Client: The target is gamma-glutamylcyclotransferase from Alphaproteobacteria: MANSTMANSTILYFAYGSNMLLQRLIDRCPSARALGVAVAYCHYISFGLAGRDGSGKAVIIKSQDRDDCVFGVLFELAESELMDLDRFEIKYKRNDKFEVVMDGQNHLTTTYYVPKADIEIGLLPMDWYRDICVAGARQHGLDADYIAELEALIVRQDPDNAGHKYLQNLSIESL

The starting nanobody is: QVQLQESGGGLVQAGGSLRLSCAASGNTSSIKEMGWYRQAPGKEREFVAAINILGNTGYADSVKGRFTISRDNAKNTVYLQMNSLKPEDTAVYYCASVNERYWGQGTQVTVSS

Modelled complex:
């Protein structure tokens, strides 16, 4: 098979945490392009992956409750950049057949998750991490009630305001 | 939309045991993780233990091996079994829905030497 797409092929990436913010994702994967809002049905979000500072990072978890869903952003990016994304998501596992719905249609996508046995309990996200997730959600127009739930999360306060410096460095003034 | 009610606090001698309960009511289907935090006078509120709907548990290092968290899904209730209590465990213990912004009113645990 003469596959001319090997060097130029793209993949669909479902982001549901801080990578929803386009500028943050482009810094890691320059080819990234937002396609729209997508929904992962029968899932919920937890903050059960520890960062270096001991705070919680977003983890998508399959739910038995059919009313649970996770809103996120579907991106298209070059397949060659997938290894770069893997390095930024080093503590996660990759799923390349993750189902989401965008515009009423199913898509098989790449996303990152944590196996159930590895989910850490009792972690709180940092205030800046929550704020980055909210900024991404607002940027793409996620469901307003979902955004309100993100805004209401119990968070840890960053005493050094590192996350606000990060947002300012991305030149995002609409906090 | 969710109310959390703690019970089971009190005065106990060092080395003794207490069992705290936290009952959730209201729109409880949204609760994915429940846990316990505690606050001693003049200190910040600290994590004690939590359990999610999958049965995963987490404990602060200071209580591992002495405290056990469990959940009764039918009653939407989480229990904290506290054994080998020390004076340092004296605090107000708060139940929380960790992925939601609901806190209980707190229950006092006092461990006398």
């Amino acid at each position: 098979m003469a596959n001319s797409t090997m060097a130029n092929s793209t993949i669909l990436y479902f982001a549901y945490g801080s990578n929803m913010l386009l500028q943050r994702l482009i810094d890691r994967c320059p080819s990234a392009r937002a396609l729209g809002v997508a929904v992962a049905y029968c899932h919920y979000i937890s903050f059960g992956l520890a960062g270096r500072d001991g705070s919680g990072k977003a983890v998508i978890i399959k739910s038995q409750d059919r009313d649970d869903c996770v809103f996120g952003v579907l991106f298209e990016l070059a397949e060659s950049e997938l290894m770069d994304l893997d390095r930024f998501e080093i503590k996660y596992k990759r799923n390349d057949k993750f189902e989401v719905v965008m515009d009423g249609q199913n898509h098989l996508t790449t996303t990152y998750y944590v196996p159930k046995a590895d989910i850490e309990i009792g972690l709180l996200p940092m205030d800046w991490y929550r704020d980055i997730c909210v900024a991404g959600a607002r940027q793409h127009g996620l469901d307003a009630d979902y955004i309100a739930e993100l805004e209401a999360l119990i968070v840890r306060q960053d005493p050094d305001n590192a996350g606000h410096k990060y947002l300012q460095n991305l030149s995002i003034e609409s906090l | 939309q969710v109310q959390l009610q703690e019970s089971g606090g009190g005065l106990v001698q060092a080395g003794g045991s207490l069992r705290l309960s936290c009952a959730a009511s209201g729109n409880t289907s949204s609760i994915k993780e429940m846990g316990w935090y505690r606050q001693a006078p003049g200190k910040e509120r600290e994590f004690v233990a939590a359990i999610n709907i999958l049965g995963n548990t987490g404990y602060a290092d200071s209580v591992k091996g002495r405290f056990t968290i469990s959940r009764d899904n039918a009653k939407n209730t989480v229990y904290l079994q506290m054994n080998s209590l020390k004076p340092e465990d004296t605090a107000v213990y708060y139940c929380a829905s960790v992925n939601e912004r609901y806190w209980g009113q707190g229950t006092q645990v006092t461990v006398s030497s």

Consultant: All the structures and outcomes here are computed rather than measured, with each predicted complex judged at its interface.

Client: Numbering sequentially along each chain, the first trial makes p.Asn27Leu in the binder's CDR1, with p.Ala96Leu and p.Glu100Ala in CDR3. What happens?

Consultant: Predicted affinity increases, and this becomes the incumbent. Ala96 has no stable partner, whereas the longer Leu96 rests against target Ile154, a good hydrophobic match. Binder position 100 gives up a faint contact with that isoleucine, position 27 stays unengaged, and Ile53 loses its packing against target Tyr44. Leu96 is a plausible contributor, but no substitution is isolated.

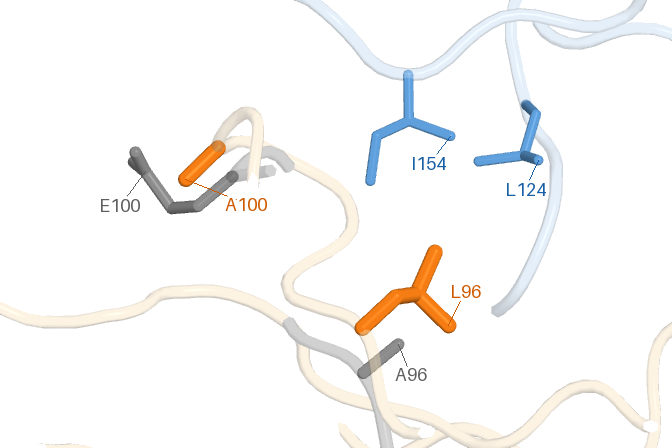
Substitutions p.Ala96Leu and p.Glu100Ala near target Leu124 and Ile154, with old side chains gray, new ones orange and target residues blue. Throughout, dashed lines are the polar contacts of just the one model drawn; some don't hold up in repeat predictions, and the text doesn't count them.

Client: What about p.Ser30Asp and p.Glu33Val in CDR1, with p.Leu54Asn in CDR2?

Consultant: That variant is far inferior by the score. In the incumbent, Glu33 lies against target Ile121 and hydrogen bonds to the backbone of Gly122. Binder Leu54 meets target Lys116, while binder Ser30 grazes target Asp65 and Asp68. The variant cannot be placed reliably, so its contacts are unknown, although a valine side chain cannot supply that hydrogen bond.

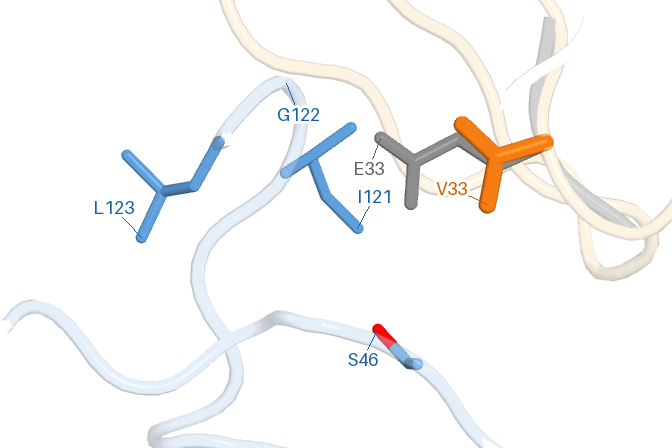
Substitution p.Glu33Val, overlaid on the earlier design's pose, beside target Ser46, Ile121, Gly122 and Leu123.

Client: And p.Glu33Thr alone?

Consultant: It is predicted to destabilize the complex greatly, and again no dependable pose emerges. This time the loss belongs to position 33. The short, branched threonine probably cannot reproduce glutamate's fit against target Ile121 and Gly122.

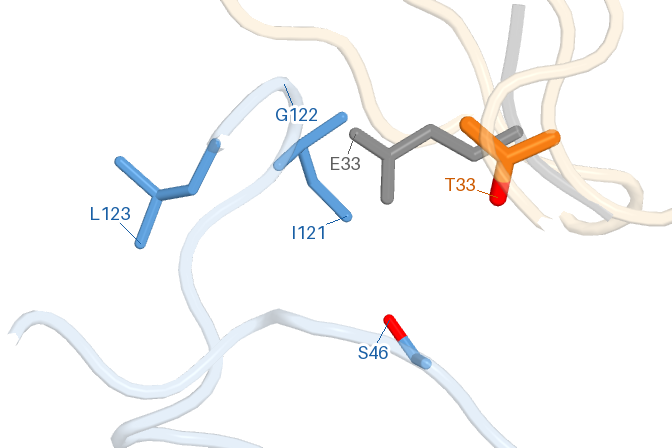
Substitution p.Glu33Thr with target Ser46, Ile121, Gly122 and Leu123.

Client: How does p.Ser29Phe in CDR1 fare with p.Leu54Asp and p.Asn56Leu in CDR2?

Consultant: The modelled interaction gets stronger, and all three are carried forward. Binder Asp54 replaces leucine's packing against target Lys116 with a salt bridge. Binder Leu56 covers both target Lys116 and Ile121, where asparagine meets only Ile121. Lysine has a charged tip on a hydrocarbon stem, so an acid and a leucine may suit it jointly. Position 29 has no lasting contact either way.

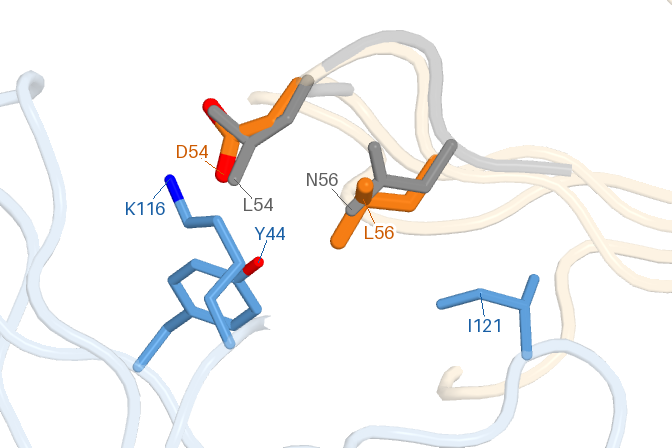
Substitutions p.Asn56Leu and p.Leu54Asp with target Tyr44, Lys116 and Ile121.

Client: What does p.Gly58Asp do in CDR2?

Consultant: Predicted affinity decreases, so glycine stays. Aspartate packs against target Ile121, which glycine only brushes, but it also brings a negative charge close to target Glu120. Repulsion may outweigh the added contact.

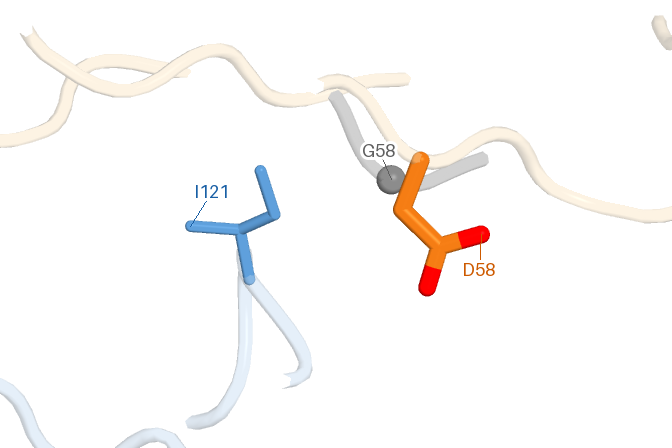
Substitution p.Gly58Asp beside target Ile121.

Client: The next trial spans all three CDRs, with p.Glu33Gln, p.Thr57Ala and p.Ala100Tyr. What is the result?

Consultant: It is inferior to the incumbent by the score. Gln33 preserves the packing against target Ile121 and the bond to Gly122. Binder position 57 skims target Ile121 before and after, and position 100 trades light contact with target Leu153 and Ile154 for equally light contact with Ala152 and Ile154. These contacts do not explain the loss.

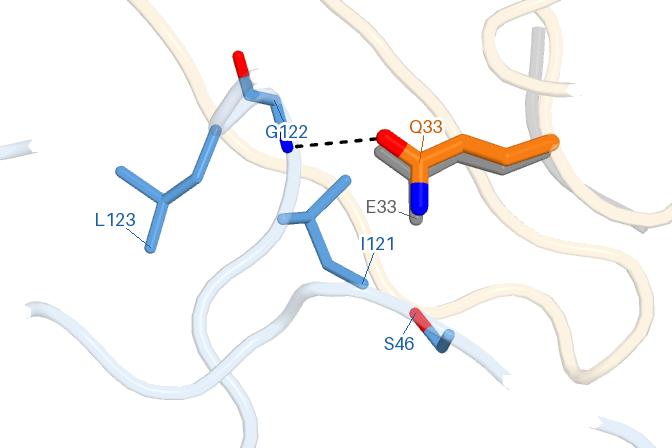
Substitution p.Glu33Gln among target Ser46, Ile121, Gly122 and Leu123.

Client: What about p.Glu33Leu by itself?

Consultant: The modelled interaction gets weaker. Leucine has no polar group to bond with the backbone of target Gly122, and it hardly reaches Ile121. A hydrophobic side chain seems a poor replacement here, even beside a hydrophobic target residue.

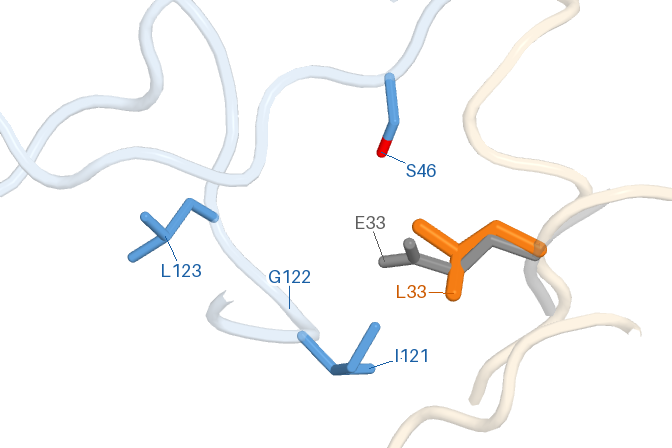
Substitution p.Glu33Leu near target Ser46, Ile121, Gly122 and Leu123.

Client: Suppose p.Glu33Thr comes with the CDR2 substitutions p.Asn52Val and p.Gly58Met?

Consultant: The combination is predicted to destabilize the complex, and the binder sits differently. Thr33 hydrogen bonds to the backbone of target Gly122 through both its own backbone and its side chain, and packs against Gly122 and Leu124 instead of Ile121. Binder positions 52 and 58 also leave target Ile121: the valine grazes Leu124 and Arg156, and the methionine lies against Leu124 and Ile154. The new contacts apparently fail to compensate for the lost arrangement.

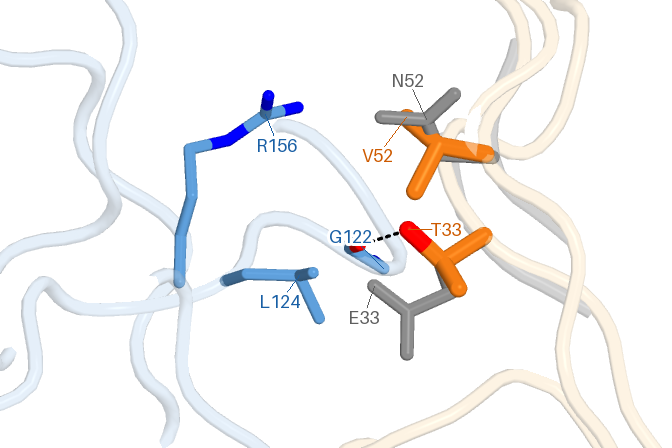
Substitutions p.Glu33Thr and p.Asn52Val, with the old binder overlaid on the new pose, near target Gly122, Leu124 and Arg156.

Client: And p.Glu33Leu with p.Ile53Leu and p.Gly58Arg in CDR2?

Consultant: Predicted affinity decreases sharply. Leu33 packs against target Ile121 but lacks the Gly122 bond, and binder position 53 loses its light touch on target Tyr44. Unlike glycine, Arg58 presses against target Glu120 and Ile121 and bonds to the latter's backbone. Since p.Glu33Leu alone costs less, one or both companions probably add to the damage, despite arginine's new contacts.

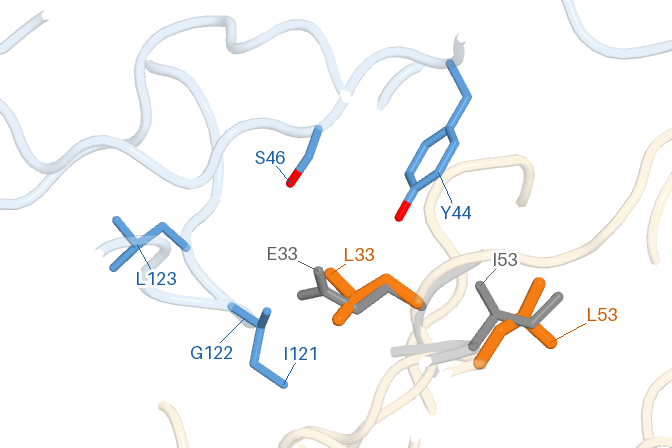
Substitutions p.Glu33Leu and p.Ile53Leu with target Tyr44, Ser46, Ile121, Gly122 and Leu123.

Client: What follows from p.Asp54Asn?

Consultant: The modelled interaction gets weaker. The salt bridge to target Lys116 disappears, leaving only a glancing contact with target Tyr44. Asparagine is about the size of aspartate but neutral, which suggests that the charge itself matters at this CDR2 position.

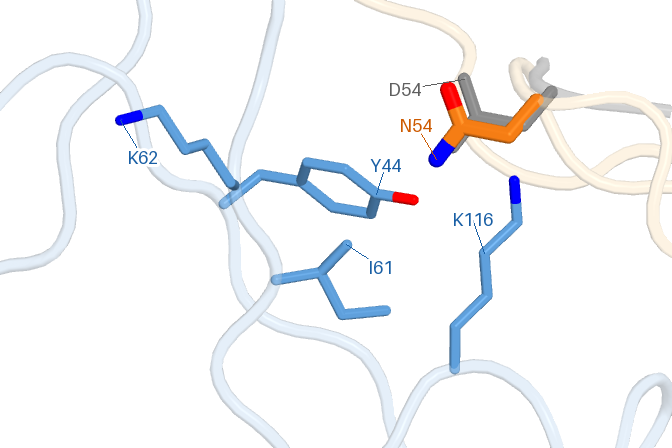
Substitution p.Asp54Asn with target Tyr44, Ile61, Lys62 and Lys116.

Client: How about p.Glu33Asp?

Consultant: It is inferior by the score. Aspartate hydrogen bonds to target Ser46 and gives up both Ile121 and Gly122. The charge is unchanged but the side chain is one carbon shorter, so glutamate's reach appears to matter.

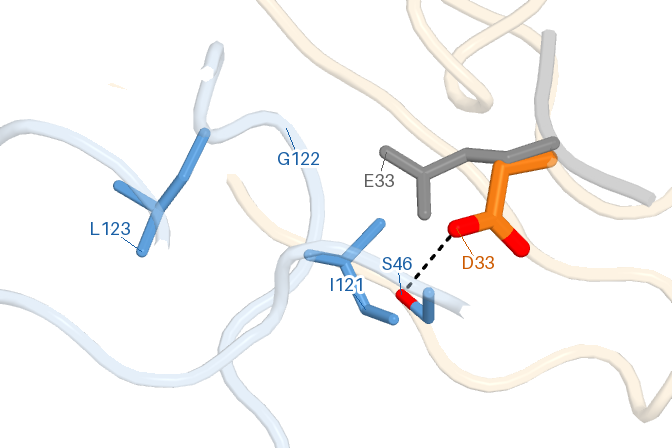
Substitution p.Glu33Asp beside target Ser46, Ile121, Gly122 and Leu123.

Client: What happens with p.Asp54Gly, p.Leu56Ser and p.Leu96Ala together?

Consultant: They are predicted to destabilize the complex. Gly54 loses the salt bridge to target Lys116, and binder Ser56 lets go of that lysine while keeping target Ile121. Binder Ala96 no longer reaches target Ile154. A new salt bridge between binder Lys32 and target Asp65 seems insufficient to offset the trimming, though the separate costs cannot be assigned.

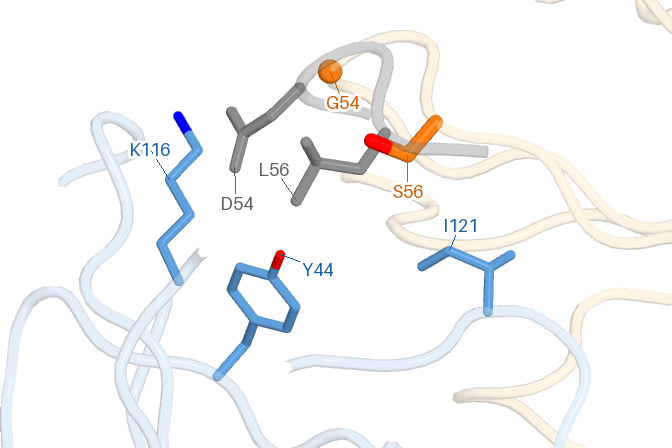
Substitutions p.Leu56Ser and p.Asp54Gly near target Tyr44, Lys116 and Ile121.

Client: And p.Lys32Arg in CDR1?

Consultant: Predicted affinity decreases. Both side chains lie against target Tyr44 and form a salt bridge with Asp68, so the contacts offer no clear reason. Arginine's broader, flat tip might fit less comfortably, but that is conjecture.

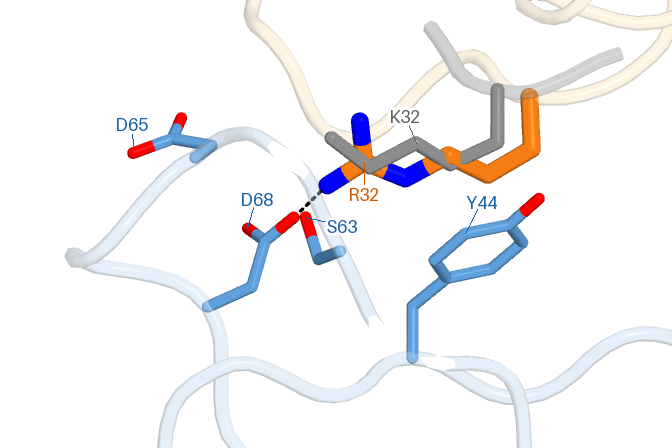
Substitution p.Lys32Arg with target Tyr44, Ser63, Asp65 and Asp68.

Client: What does p.Leu56Val do?

Consultant: The modelled interaction gets weaker, so leucine stays. Valine keeps the packing against target Ile121 but loses Lys116, just as serine does. Leucine's extra length probably lets it span both target residues, which being hydrophobic does not guarantee.

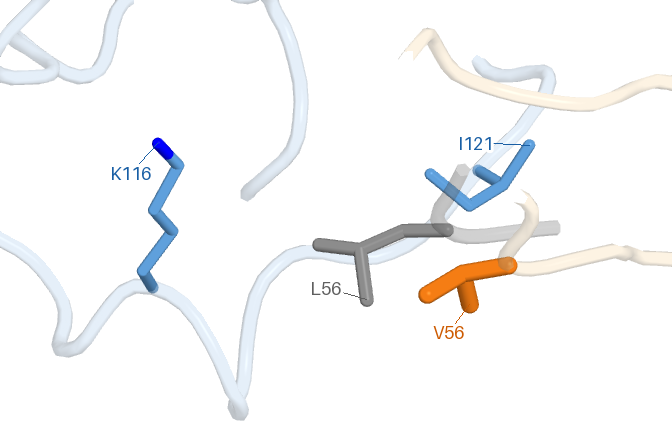
Substitution p.Leu56Val beside target Lys116 and Ile121.

Client: How does p.Arg101Pro in CDR3 fare?

Consultant: It is superior by the score and becomes the incumbent. Arginine only skims target Ala152 and Ile154, whereas proline settles against Ala152, which lies in a helix. A compact nonpolar ring plausibly suits that small side chain better than a long charged one, and it may also stiffen the binder's loop.

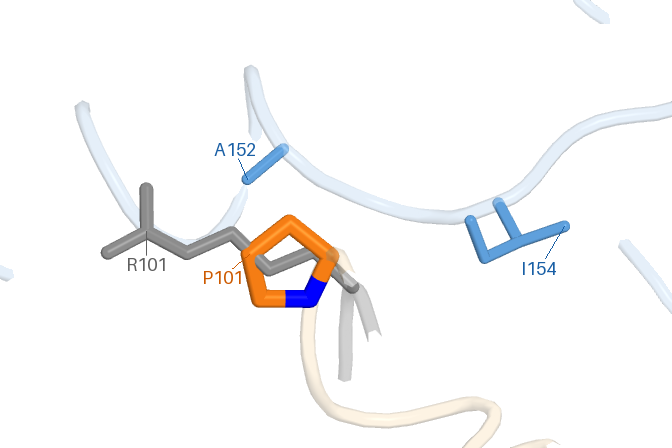
Substitution p.Arg101Pro with target Ala152 and Ile154.

Client: What about p.Ile53Gln and p.Asp54Met in CDR2, with p.Ala100Met in CDR3?

Consultant: Predicted affinity decreases, and the incumbent stands. Ile53 packs against target Tyr44 in this incumbent, and glutamine keeps that contact while adding hydrogen bonds to target Ser63 and the Gln64 backbone. Binder Asp54 now bonds to target Tyr44 as well as packing and pairing with Lys116, and methionine exchanges all of this for contact with target Ile61. Binder position 100 stays marginal, brushing target Ala152 in addition to Ile154. Losing the acid is a likely cost, given the p.Asp54Asn trial, but it is not isolated here.

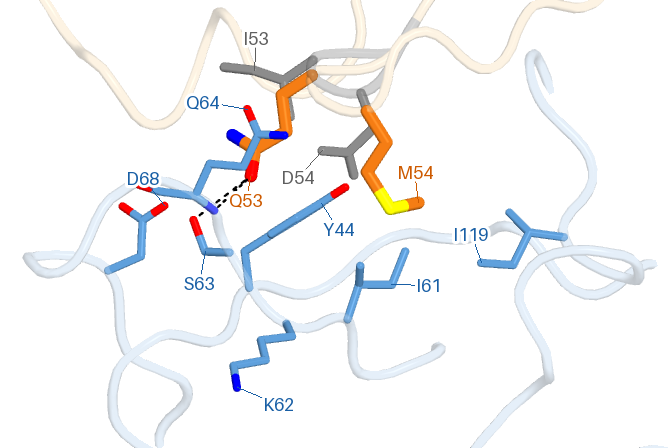
Substitutions p.Asp54Met and p.Ile53Gln among target residues including Tyr44, Ile61, Ser63 and Gln64.

Client: Which design is best overall?

Consultant: The one carrying p.Asn27Leu, p.Ser29Phe, p.Leu54Asp, p.Asn56Leu, p.Ala96Leu, p.Glu100Ala and p.Arg101Pro. It is far superior to the start by the score, with moderate confidence in its predicted interface. Its sequence is: QVQLQESGGGLVQAGGSLRLSCAASGLTFSIKEMGWYRQAPGKEREFVAAINIDGLTGYADSVKGRFTISRDNAKNTVYLQMNSLKPEDTAVYYCLSVNAPYWGQGTQVTVSS

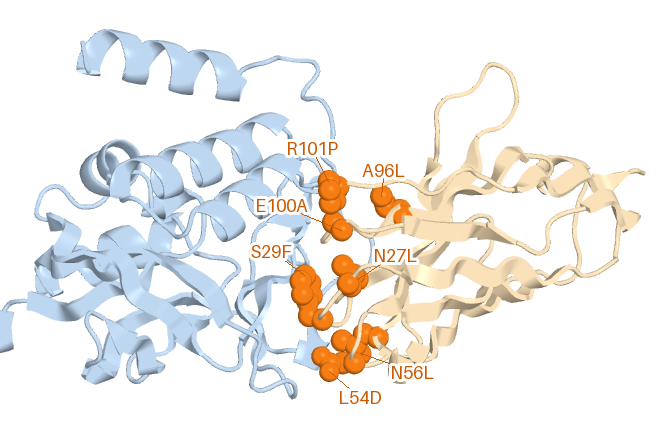
The whole final complex, with the target pale blue, the binder pale orange and side chains that differ from the start as orange spheres.

Client: So what does this target want from a binder?

Consultant: The predictions favor a few well-placed polar side chains amid nonpolar packing. At the target's Ile121 and Gly122 loop, they favor binder Glu33 for its reach and hydrogen bonding, supported by Asn52 and framework Phe47. Binder position 32 does better with lysine than arginine against target Tyr44 and Asp68, and binder Ile53 shares that tyrosine. Target Lys116 is best served by an acid at binder position 54 and a leucine at 56, long enough to cover target Ile121 too.

Elsewhere, the favored design places binder Leu96 and Trp103 against target Ile154, a compact Pro101 against target Ala152, and framework Tyr37 against target Leu124. Binder Leu27, Phe29 and Ala100 are carried along without evidence of individual benefit.

The predictions argue against replacing Glu33, neutralizing Asp54 or shortening Leu56. They also favor leaving Gly58 small, although only aspartate is tested there alone. Extra contacts are no assurance of higher predicted affinity, particularly when they come at the expense of the hold on target Lys116, Ile121 or Gly122.